The target was the HTH-type transcriptional regulator and antitoxin HipB from Rhodocyclales, possibly a single domain of it: MQKLISASQLQQAIVARRKKLRLSQAEVALKLGLSQSRYSQVEADPALLAFDRLLLLTASLGLELHIGIKDEQPQAPAAMGPRRAKW

The starting design was a minibinder of 75 residues: SPGIYSEEIERRVDELNNEIIKVYVKLKEKYKDDEKVLDKLDKIMDDADSLGPISSVAVVGKLEAILELLKRLLQ

A model of the two together, with the target as the first chain:
């Protein structure tokens, strides 16, 4: 499961998945009811899609988007344990 | 009028892309177990994909050449 930090990571994942499946842009465009020209623009910048269409694109490539709650990591107490009385 | 010729070029590009898909799907099945051929096909399809977003007479000519190359690989 890939953690997405930026729009470019999503773009790269979409391209990599399409190529892994050995699909041309024209083939994916046909599945989505888009011209190849329009799909080429969308694949270069998926932020052009409304979110519903982005979900259709990722689903057409066998990708799923997951929403996770970011775990709060406990911070070790200043790398120093409680002081014992030195002495 | 320039509008009519532009629409004819766009229609021809769409027709060529559709024919290329049909041949490419057959080639993927024919060579499903030959990764070297599939990798070469990937590069050819990258060339076809790179011609978007433009529809022009030059793009028509390049797509026609790609379609002919793919048809010969089916033989």
């Amino acid at each position: 499961m890939q953690k997405l930090i930026s729009a470019s990571q999503l773009q790269q994942a979409i391209v990599a998945r399409r190529k892994k499946l050995r699909l041309s842009q024209a083939e994916v465009a046909l599945k989505l009811g888009l011209s190849q020209s329009r799909y080429s623009q969308v694949e270069a910048d998926p932020a052009l899609l409304a979110f519903d269409r982005l979900l259709l694109l990722t689903a057409s490539l066998g990708l799923e988007l997951h929403i996770g709650i970011k775990d709060e990591q406990p911070q070790a107490p200043a790398a120093m344990g409680p002081r014992r009385a030195k002495w | 009028s320039p509008g009519i010729y532009s629409e004819e070029i766009e229609r021809r590009v769409d027709e060529l892309n559709n024919e290329i898909i049909k041949v490419y799907v057959k080639l993927k099945e024919k060579y499903k177990d030959d990764e070297k051929v599939l990798d070469k096909l990937d590069k050819i399809m990258d060339d076809a994909d790179s011609l978007g977003p433009i529809s022009s007479v030059a793009v028509v000519g390049k797509l026609e050449a790609i379609l002919e190359l793919l048809k010969r690989l089916l033989q």

The site centred on a target loop, R22 to S24, flanked by helices carrying R18 and K19 on one side and Q25, A26 and E27 on the other, and it extended to the region around Q36 and S37. The binder's first helix lay against the loop and E27, while its second presented acidic side chains to the target's R18, K19 and R22. All structures and binding effects described here were computed, and however plausible they seem, none was measured. Each mutant was made from the best design so far, called the template, and compared with it. Mutations always refer to the binder.

The mutant combining K28A and D42S ranked far worse. In the template, K28 on the first helix formed a salt bridge with the target's E27 and a hydrogen bond to the backbone of R22, while D42 on the second helix paired with the R22 side chain. Alanine and serine are short and uncharged, and the mutant could not be placed reliably on the target. A looser hold on the loop was a likely cause, although the two mutations could not be separated.

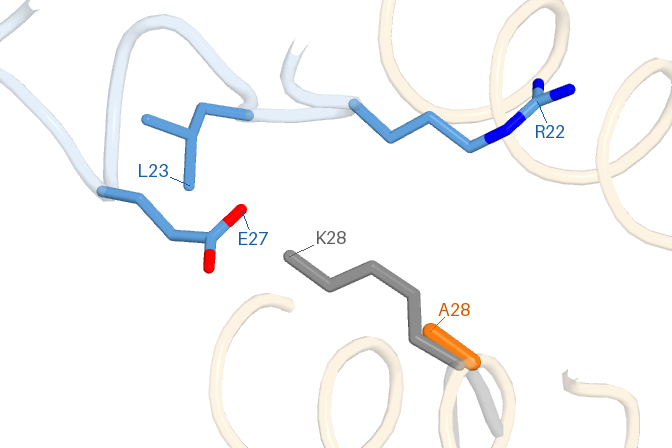
K28A laid onto the template's pose near the target's R22, L23 and E27, with the old side chain gray, the new one orange and target residues blue. Dashes in these pictures mark polar contacts in a single prediction; the text follows the consensus of the predictions, so the two can differ.

Computed binding also fell sharply with K28F and P53V. Phenylalanine supplies bulk but neither the charge nor the hydrogen-bond donor of lysine. P53, in a binder loop, had rested against the target's Q41 and hydrogen-bonded through its backbone to S37. No dependable complex emerged, and either mutation could have been responsible.

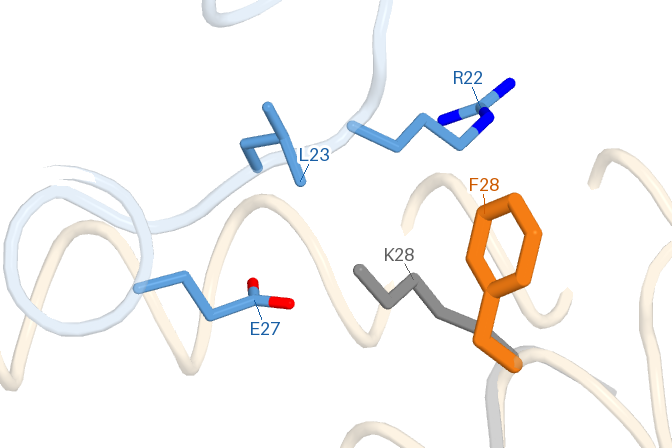
K28F laid onto the template's pose beside the target's R22, L23 and E27.

D49N made the modelled interaction much weaker. D49, on the second helix, had formed a salt bridge with the target's R18, packed against S24 and Q25, and accepted a hydrogen bond from the Q25 backbone. Asparagine has almost the same shape, so the loss of a well-defined binding mode pointed to the importance of the negative charge.

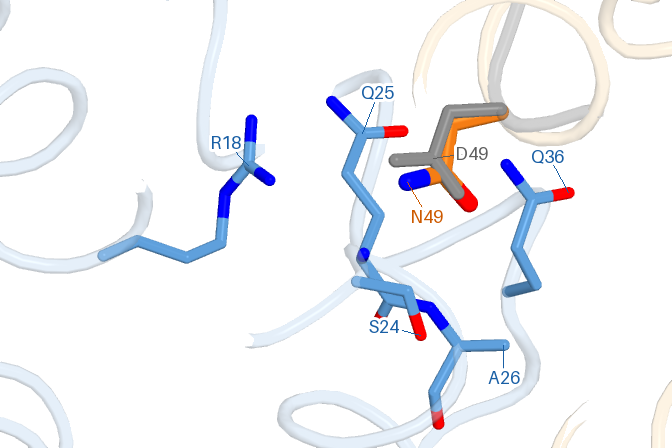
D49N laid onto the template's pose among the target's R18, S24, Q25, A26 and Q36.

With D49S, the design again ranked far worse and had no settled position on the target. Serine can form hydrogen bonds, but a short, neutral hydroxyl was apparently no substitute for a carboxylate between the target's R18 and the Q25 backbone.

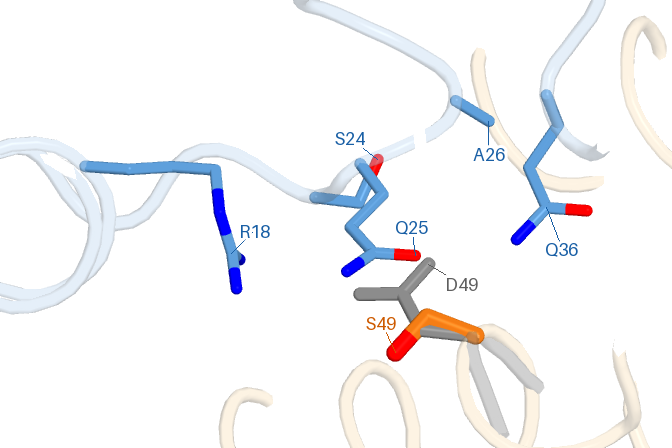
D49S laid onto the template's pose near the target's R18, S24, Q25 and A26.

Pairing I21F with D49L produced a large drop in computed binding. I21, on the first helix, had packed against the target's A26 and E27, where an aromatic ring would need more room, and leucine left position 49 with no polar group. The complex became too uncertain to interpret. Given the other mutations of D49, leucine alone might have accounted for this.

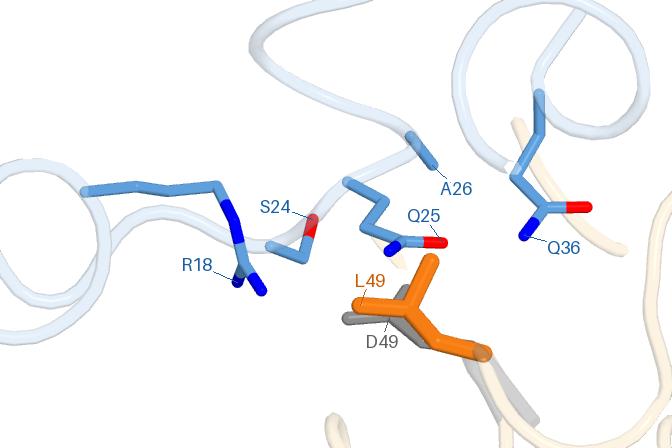
D49L laid onto the template's pose near the target's R18, S24, Q25 and A26.

The L38Q mutant ranked worse. L38, on the second helix, had packed against the target's R22 and also hydrogen-bonded to it through the binder's backbone. Glutamine kept the packing but lost that bond, suggesting that leucine helped to hold the backbone and the arginine in a favourable arrangement.

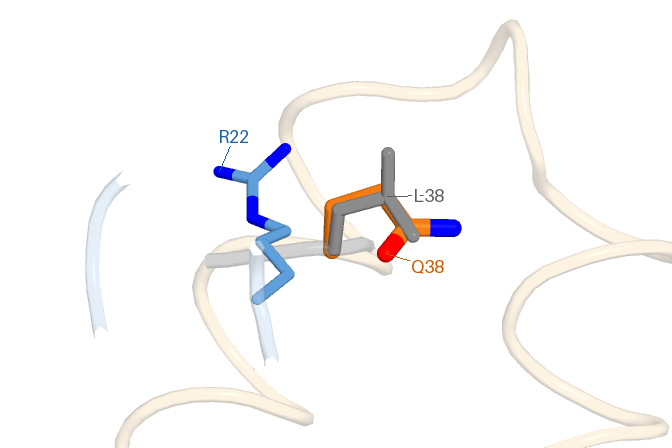
L38Q beside the target's R22.

For L38E, the modelled interaction was far weaker. An acid next to the target's R22 might seem attractive, yet no trustworthy binding mode was found. The binder already surrounded this arginine with E35, D39 and D42, so another carboxylate may have crowded like charges together while removing a nonpolar contact.

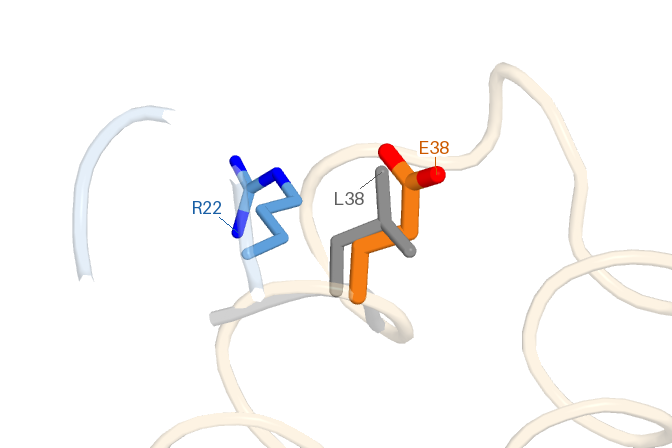
L38E next to the target's R22.

D14E and I21A, both on the first helix, together ranked better. D14 had made no consistent contact, whereas the longer glutamate packed against the target's S35 and Q36 and hydrogen-bonded to the Q36 backbone. Alanine at position 21 only grazed the target's S24 and A26, but the binder's Y24 now packed against R22 and its V25 against E27. Hydrogen bonds from the binder's D49 to the Q25 backbone and from P53 to S37 were lost. Extra reach at one position and less bulk at the other may have reseated the helix, though neither could be credited alone. This mutant became the template.

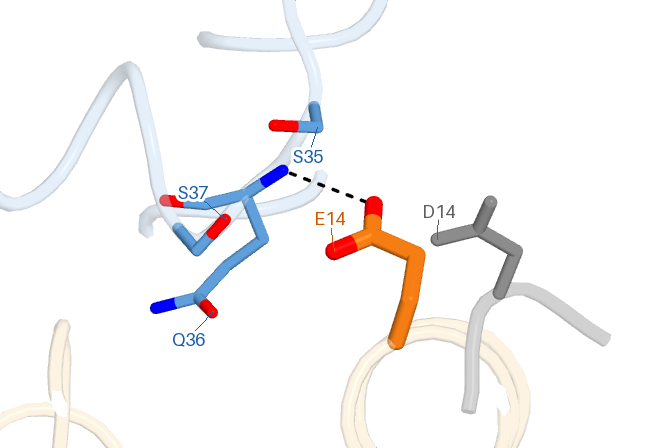
D14E beside the target's S35, Q36 and S37.

Computed binding went down steeply when D42Q was combined with D49S. The binder lost the acids that had paired with the target's R22 and R18, respectively, and the prediction no longer settled on a complex. Since D49S had been very damaging by itself in the starting design, this revealed little about glutamine at position 42.

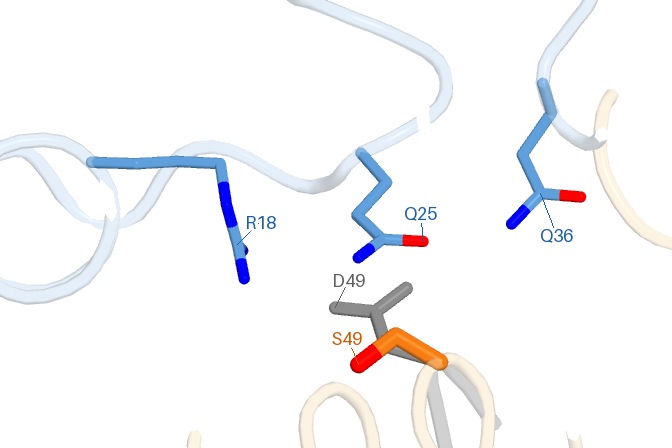
D49S laid onto the template's pose near the target's R18, Q25 and Q36.

Y24R weakened the modelled interaction. The tyrosine, on the first helix, had packed against the target's R22 and S24 and hydrogen-bonded to the R22 backbone. Arginine kept the hydrogen bond and added a salt bridge with E27, but gave up the ring's packing. The binder's E14, V25 and K28 also lost packing contacts, although M45 gained one with the target's S24 and D49 recovered its bond to the Q25 backbone. A flat aromatic surface seemed to be worth more here than another charge pair.

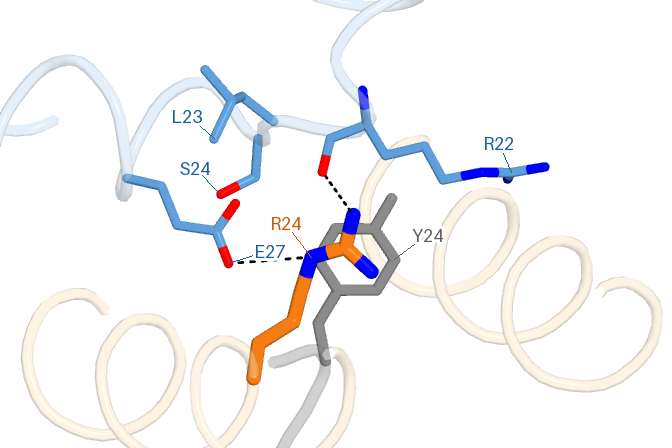
Y24R among the target's R22, L23, S24 and E27.

The design carrying P53L ranked worse. Proline had packed against the target's Q41, while leucine met S40 instead, and the binder's D46 gained packing against K19. These contacts did not explain the decline, but proline's rigidity may have helped to shape the binder loop.

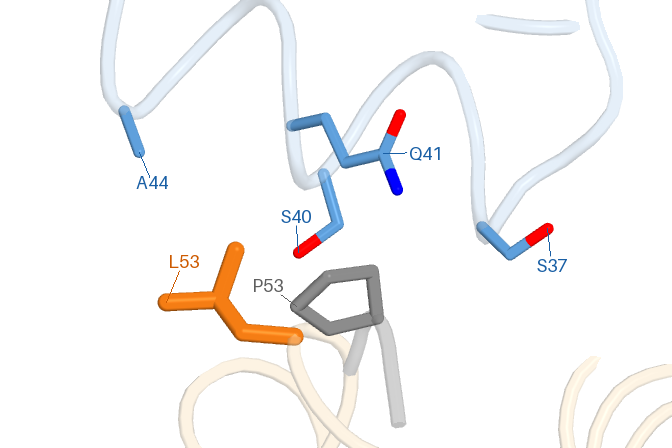
P53L near the target's S37, S40, Q41 and A44.

D49W lowered computed binding greatly. The aspartate had paired with the target's R18 and packed against Q25, and with tryptophan no convincing placement remained. A large, uncharged ring was presumably ill suited to this polar part of the site.

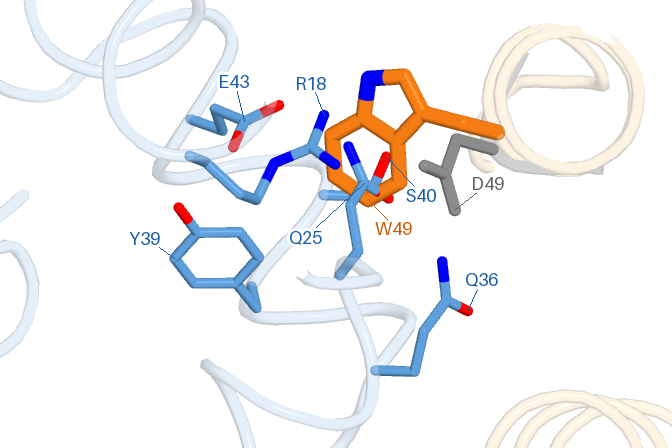
D49W laid onto the template's pose near the target's R18, Q25, Q36, Y39, S40 and E43.

The modelled interaction grew stronger with N17M. On the first helix, asparagine had packed against and hydrogen-bonded to the target's Q36. Methionine gave up the hydrogen bond but lay against both Q36 and A26, as suits a longer, flexible, nonpolar side chain. The binder's A21 now packed against the target's A26 and E27, and its K22 against L30. Broader packing apparently outweighed the loss of the D49 salt bridge with R18 and of the packing of E14 on Q36 and P53 on Q41. N17M was carried forward in the template.

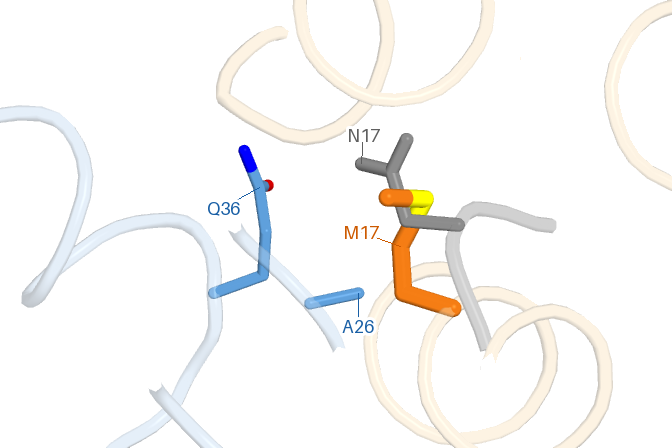
N17M beside the target's A26 and Q36.

L38F ranked worse than this template. Phenylalanine still lay against the target's R22, but the backbone hydrogen bond from position 38 disappeared, as did the packing of the binder's Y24 on the same arginine. Nonpolar character was evidently not sufficient, and the ring may have disturbed the way R22 sat among its partners.

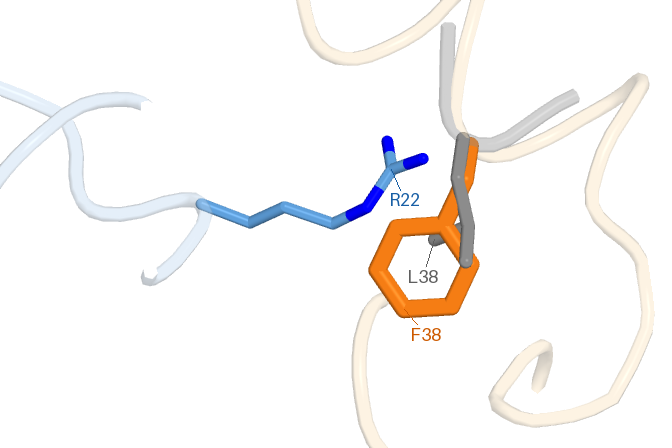
L38F against the target's R22.

Applied to the updated template, D49N again sent computed binding far down and left the binder's position unresolved. Here D49 had no salt bridge with the target's R18. It packed against S24 and Q25, hydrogen-bonded to the backbone of Q25 and A26, and bonded through its own backbone to Q36. The charge therefore seemed to matter beyond the salt bridge, perhaps because the exposed backbone NH groups at the start of a helix favour a carboxylate over an amide.

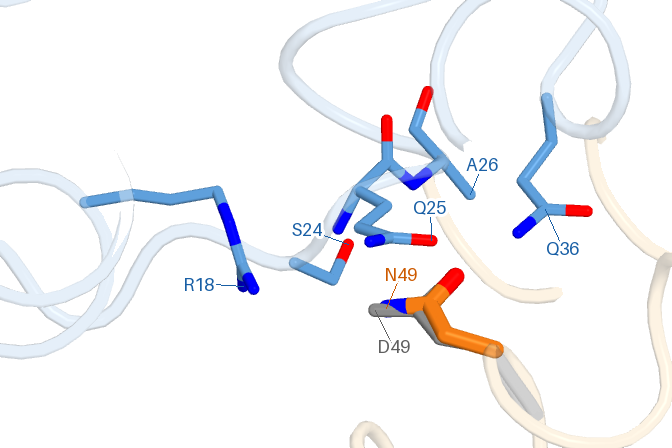
D49N laid onto the updated template's pose among the target's R18, S24, Q25, A26 and Q36.

With L38I, the modelled interaction became weaker. Isoleucine kept the packing against the target's R22 but, like glutamine and phenylalanine, lost the backbone hydrogen bond. The binder's M17 also left the target's A26, while its N18 gained contact with L30. Because isoleucine matches leucine in size but branches closer to the backbone, the preference at this position appeared to involve shape.

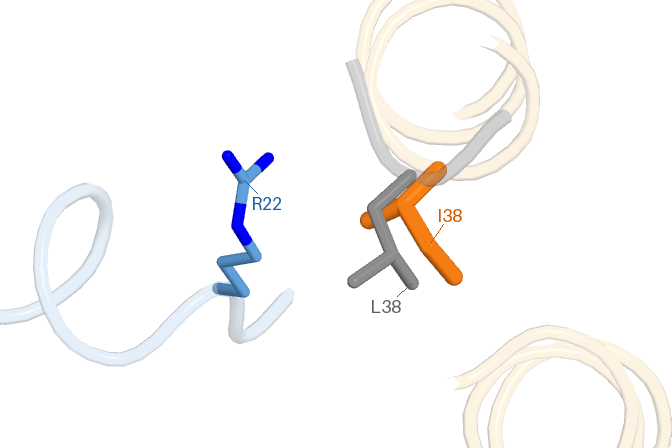
L38I beside the target's R22.

E35D left the ranking essentially unchanged. At this position on the second helix, the shorter acid preserved the salt bridge with the target's R22, and contact with the target's L30 merely passed from the binder's K22 to its N18. Either length seemed acceptable, and the template kept E35.

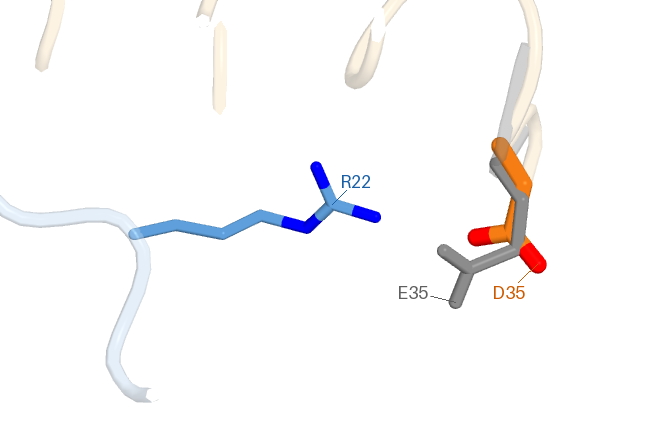
E35D next to the target's R22.

Computed binding went up with D49E. Glutamate restored the salt bridge with the target's R18 while retaining the packing against Q25 and the hydrogen bond to its backbone, although the aspartate's contacts with S24, A26 and Q36 were lost. Elsewhere, the binder's E14 gained hydrogen bonds to the side chain and backbone of S37 but left S35, and M17 and A21 no longer packed against A26. The extra methylene probably let the carboxylate reach R18 and the Q25 backbone at once. This mutant was adopted as the template.

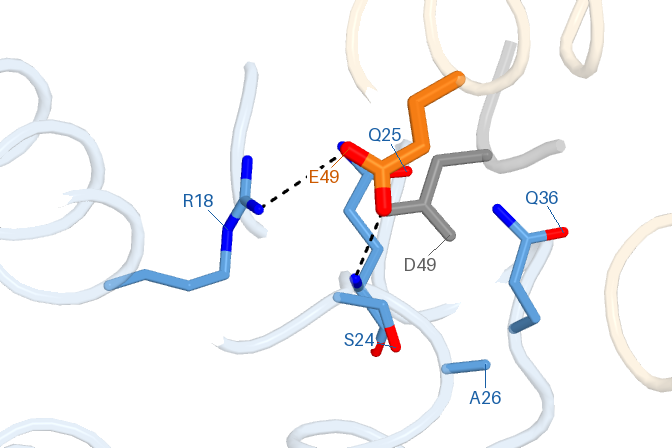
D49E among the target's R18, S24, Q25, A26 and Q36.

The combination of D42K and D46E ranked far worse. D42 had paired with the target's R22 and D46 with K19, and the mutant yielded no reliable complex. Placing a positive lysine against an arginine was the more likely cause, since D46E kept its charge, but the two were not tested separately.

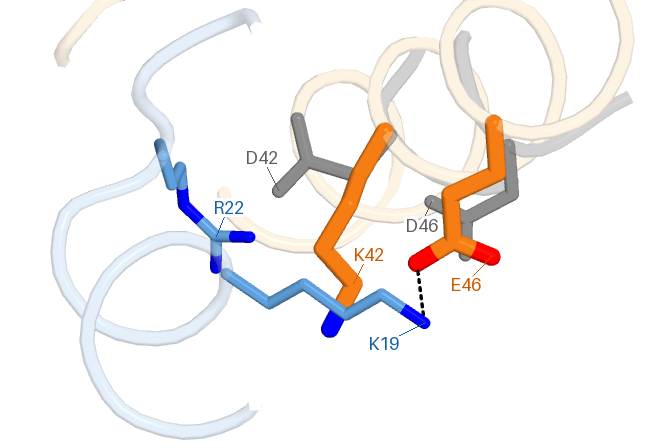
D42K and D46E near the target's K19 and R22.

The best design overall carried D14E, N17M, I21A and D49E. It ranked far better than the starting design, and its interface was predicted with confidence: SPGIYSEEIERRVEELMNEIAKVYVKLKEKYKDDEKVLDKLDKIMDDAESLGPISSVAVVGKLEAILELLKRLLQ

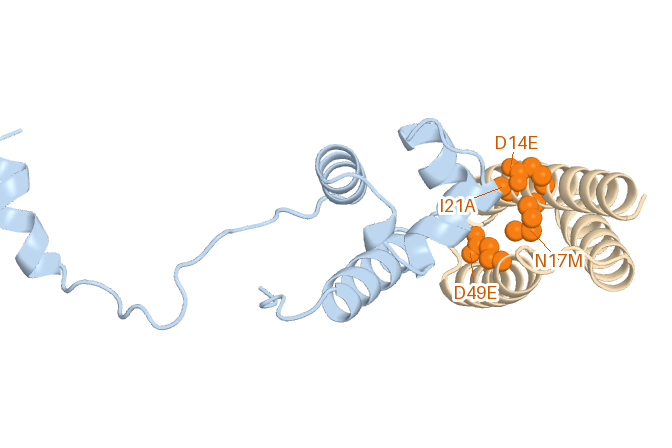
The final complex, with the target pale blue, the binder pale orange and the side chains that differ from the start shown as orange spheres.

Taken together, the predictions favoured a binder that met the target's basic residues with well-placed acids on its second helix. The clearest requirement was a carboxylate at position 49, facing the target's R18 and the Q25 backbone, with glutamate preferred to aspartate. The binder's D39 and D42 paired with R22 and its D46 with K19, although their individual contributions were not isolated, and position 35 accepted either acid. The target's R22 also called for close packing, best supplied among the residues tried by the binder's L38 and Y24, while K28 linked the R22 backbone to E27.

Along the rest of the first helix, the predictions favoured a flexible, nonpolar methionine at position 17 against the target's Q36. They also favoured glutamate at position 14, reaching Q36 and S37, in combination with a small alanine at position 21, which left the binder's V25 against E27. Proline was preferable to leucine at position 53. The changes to avoid were an uncharged residue at position 49, polar, aromatic or β-branched replacements for L38, and trading the ring of Y24 for a positive charge. On the less direct evidence of paired mutations, removing the charge of K28, or removing or reversing that of D42, was also disfavoured.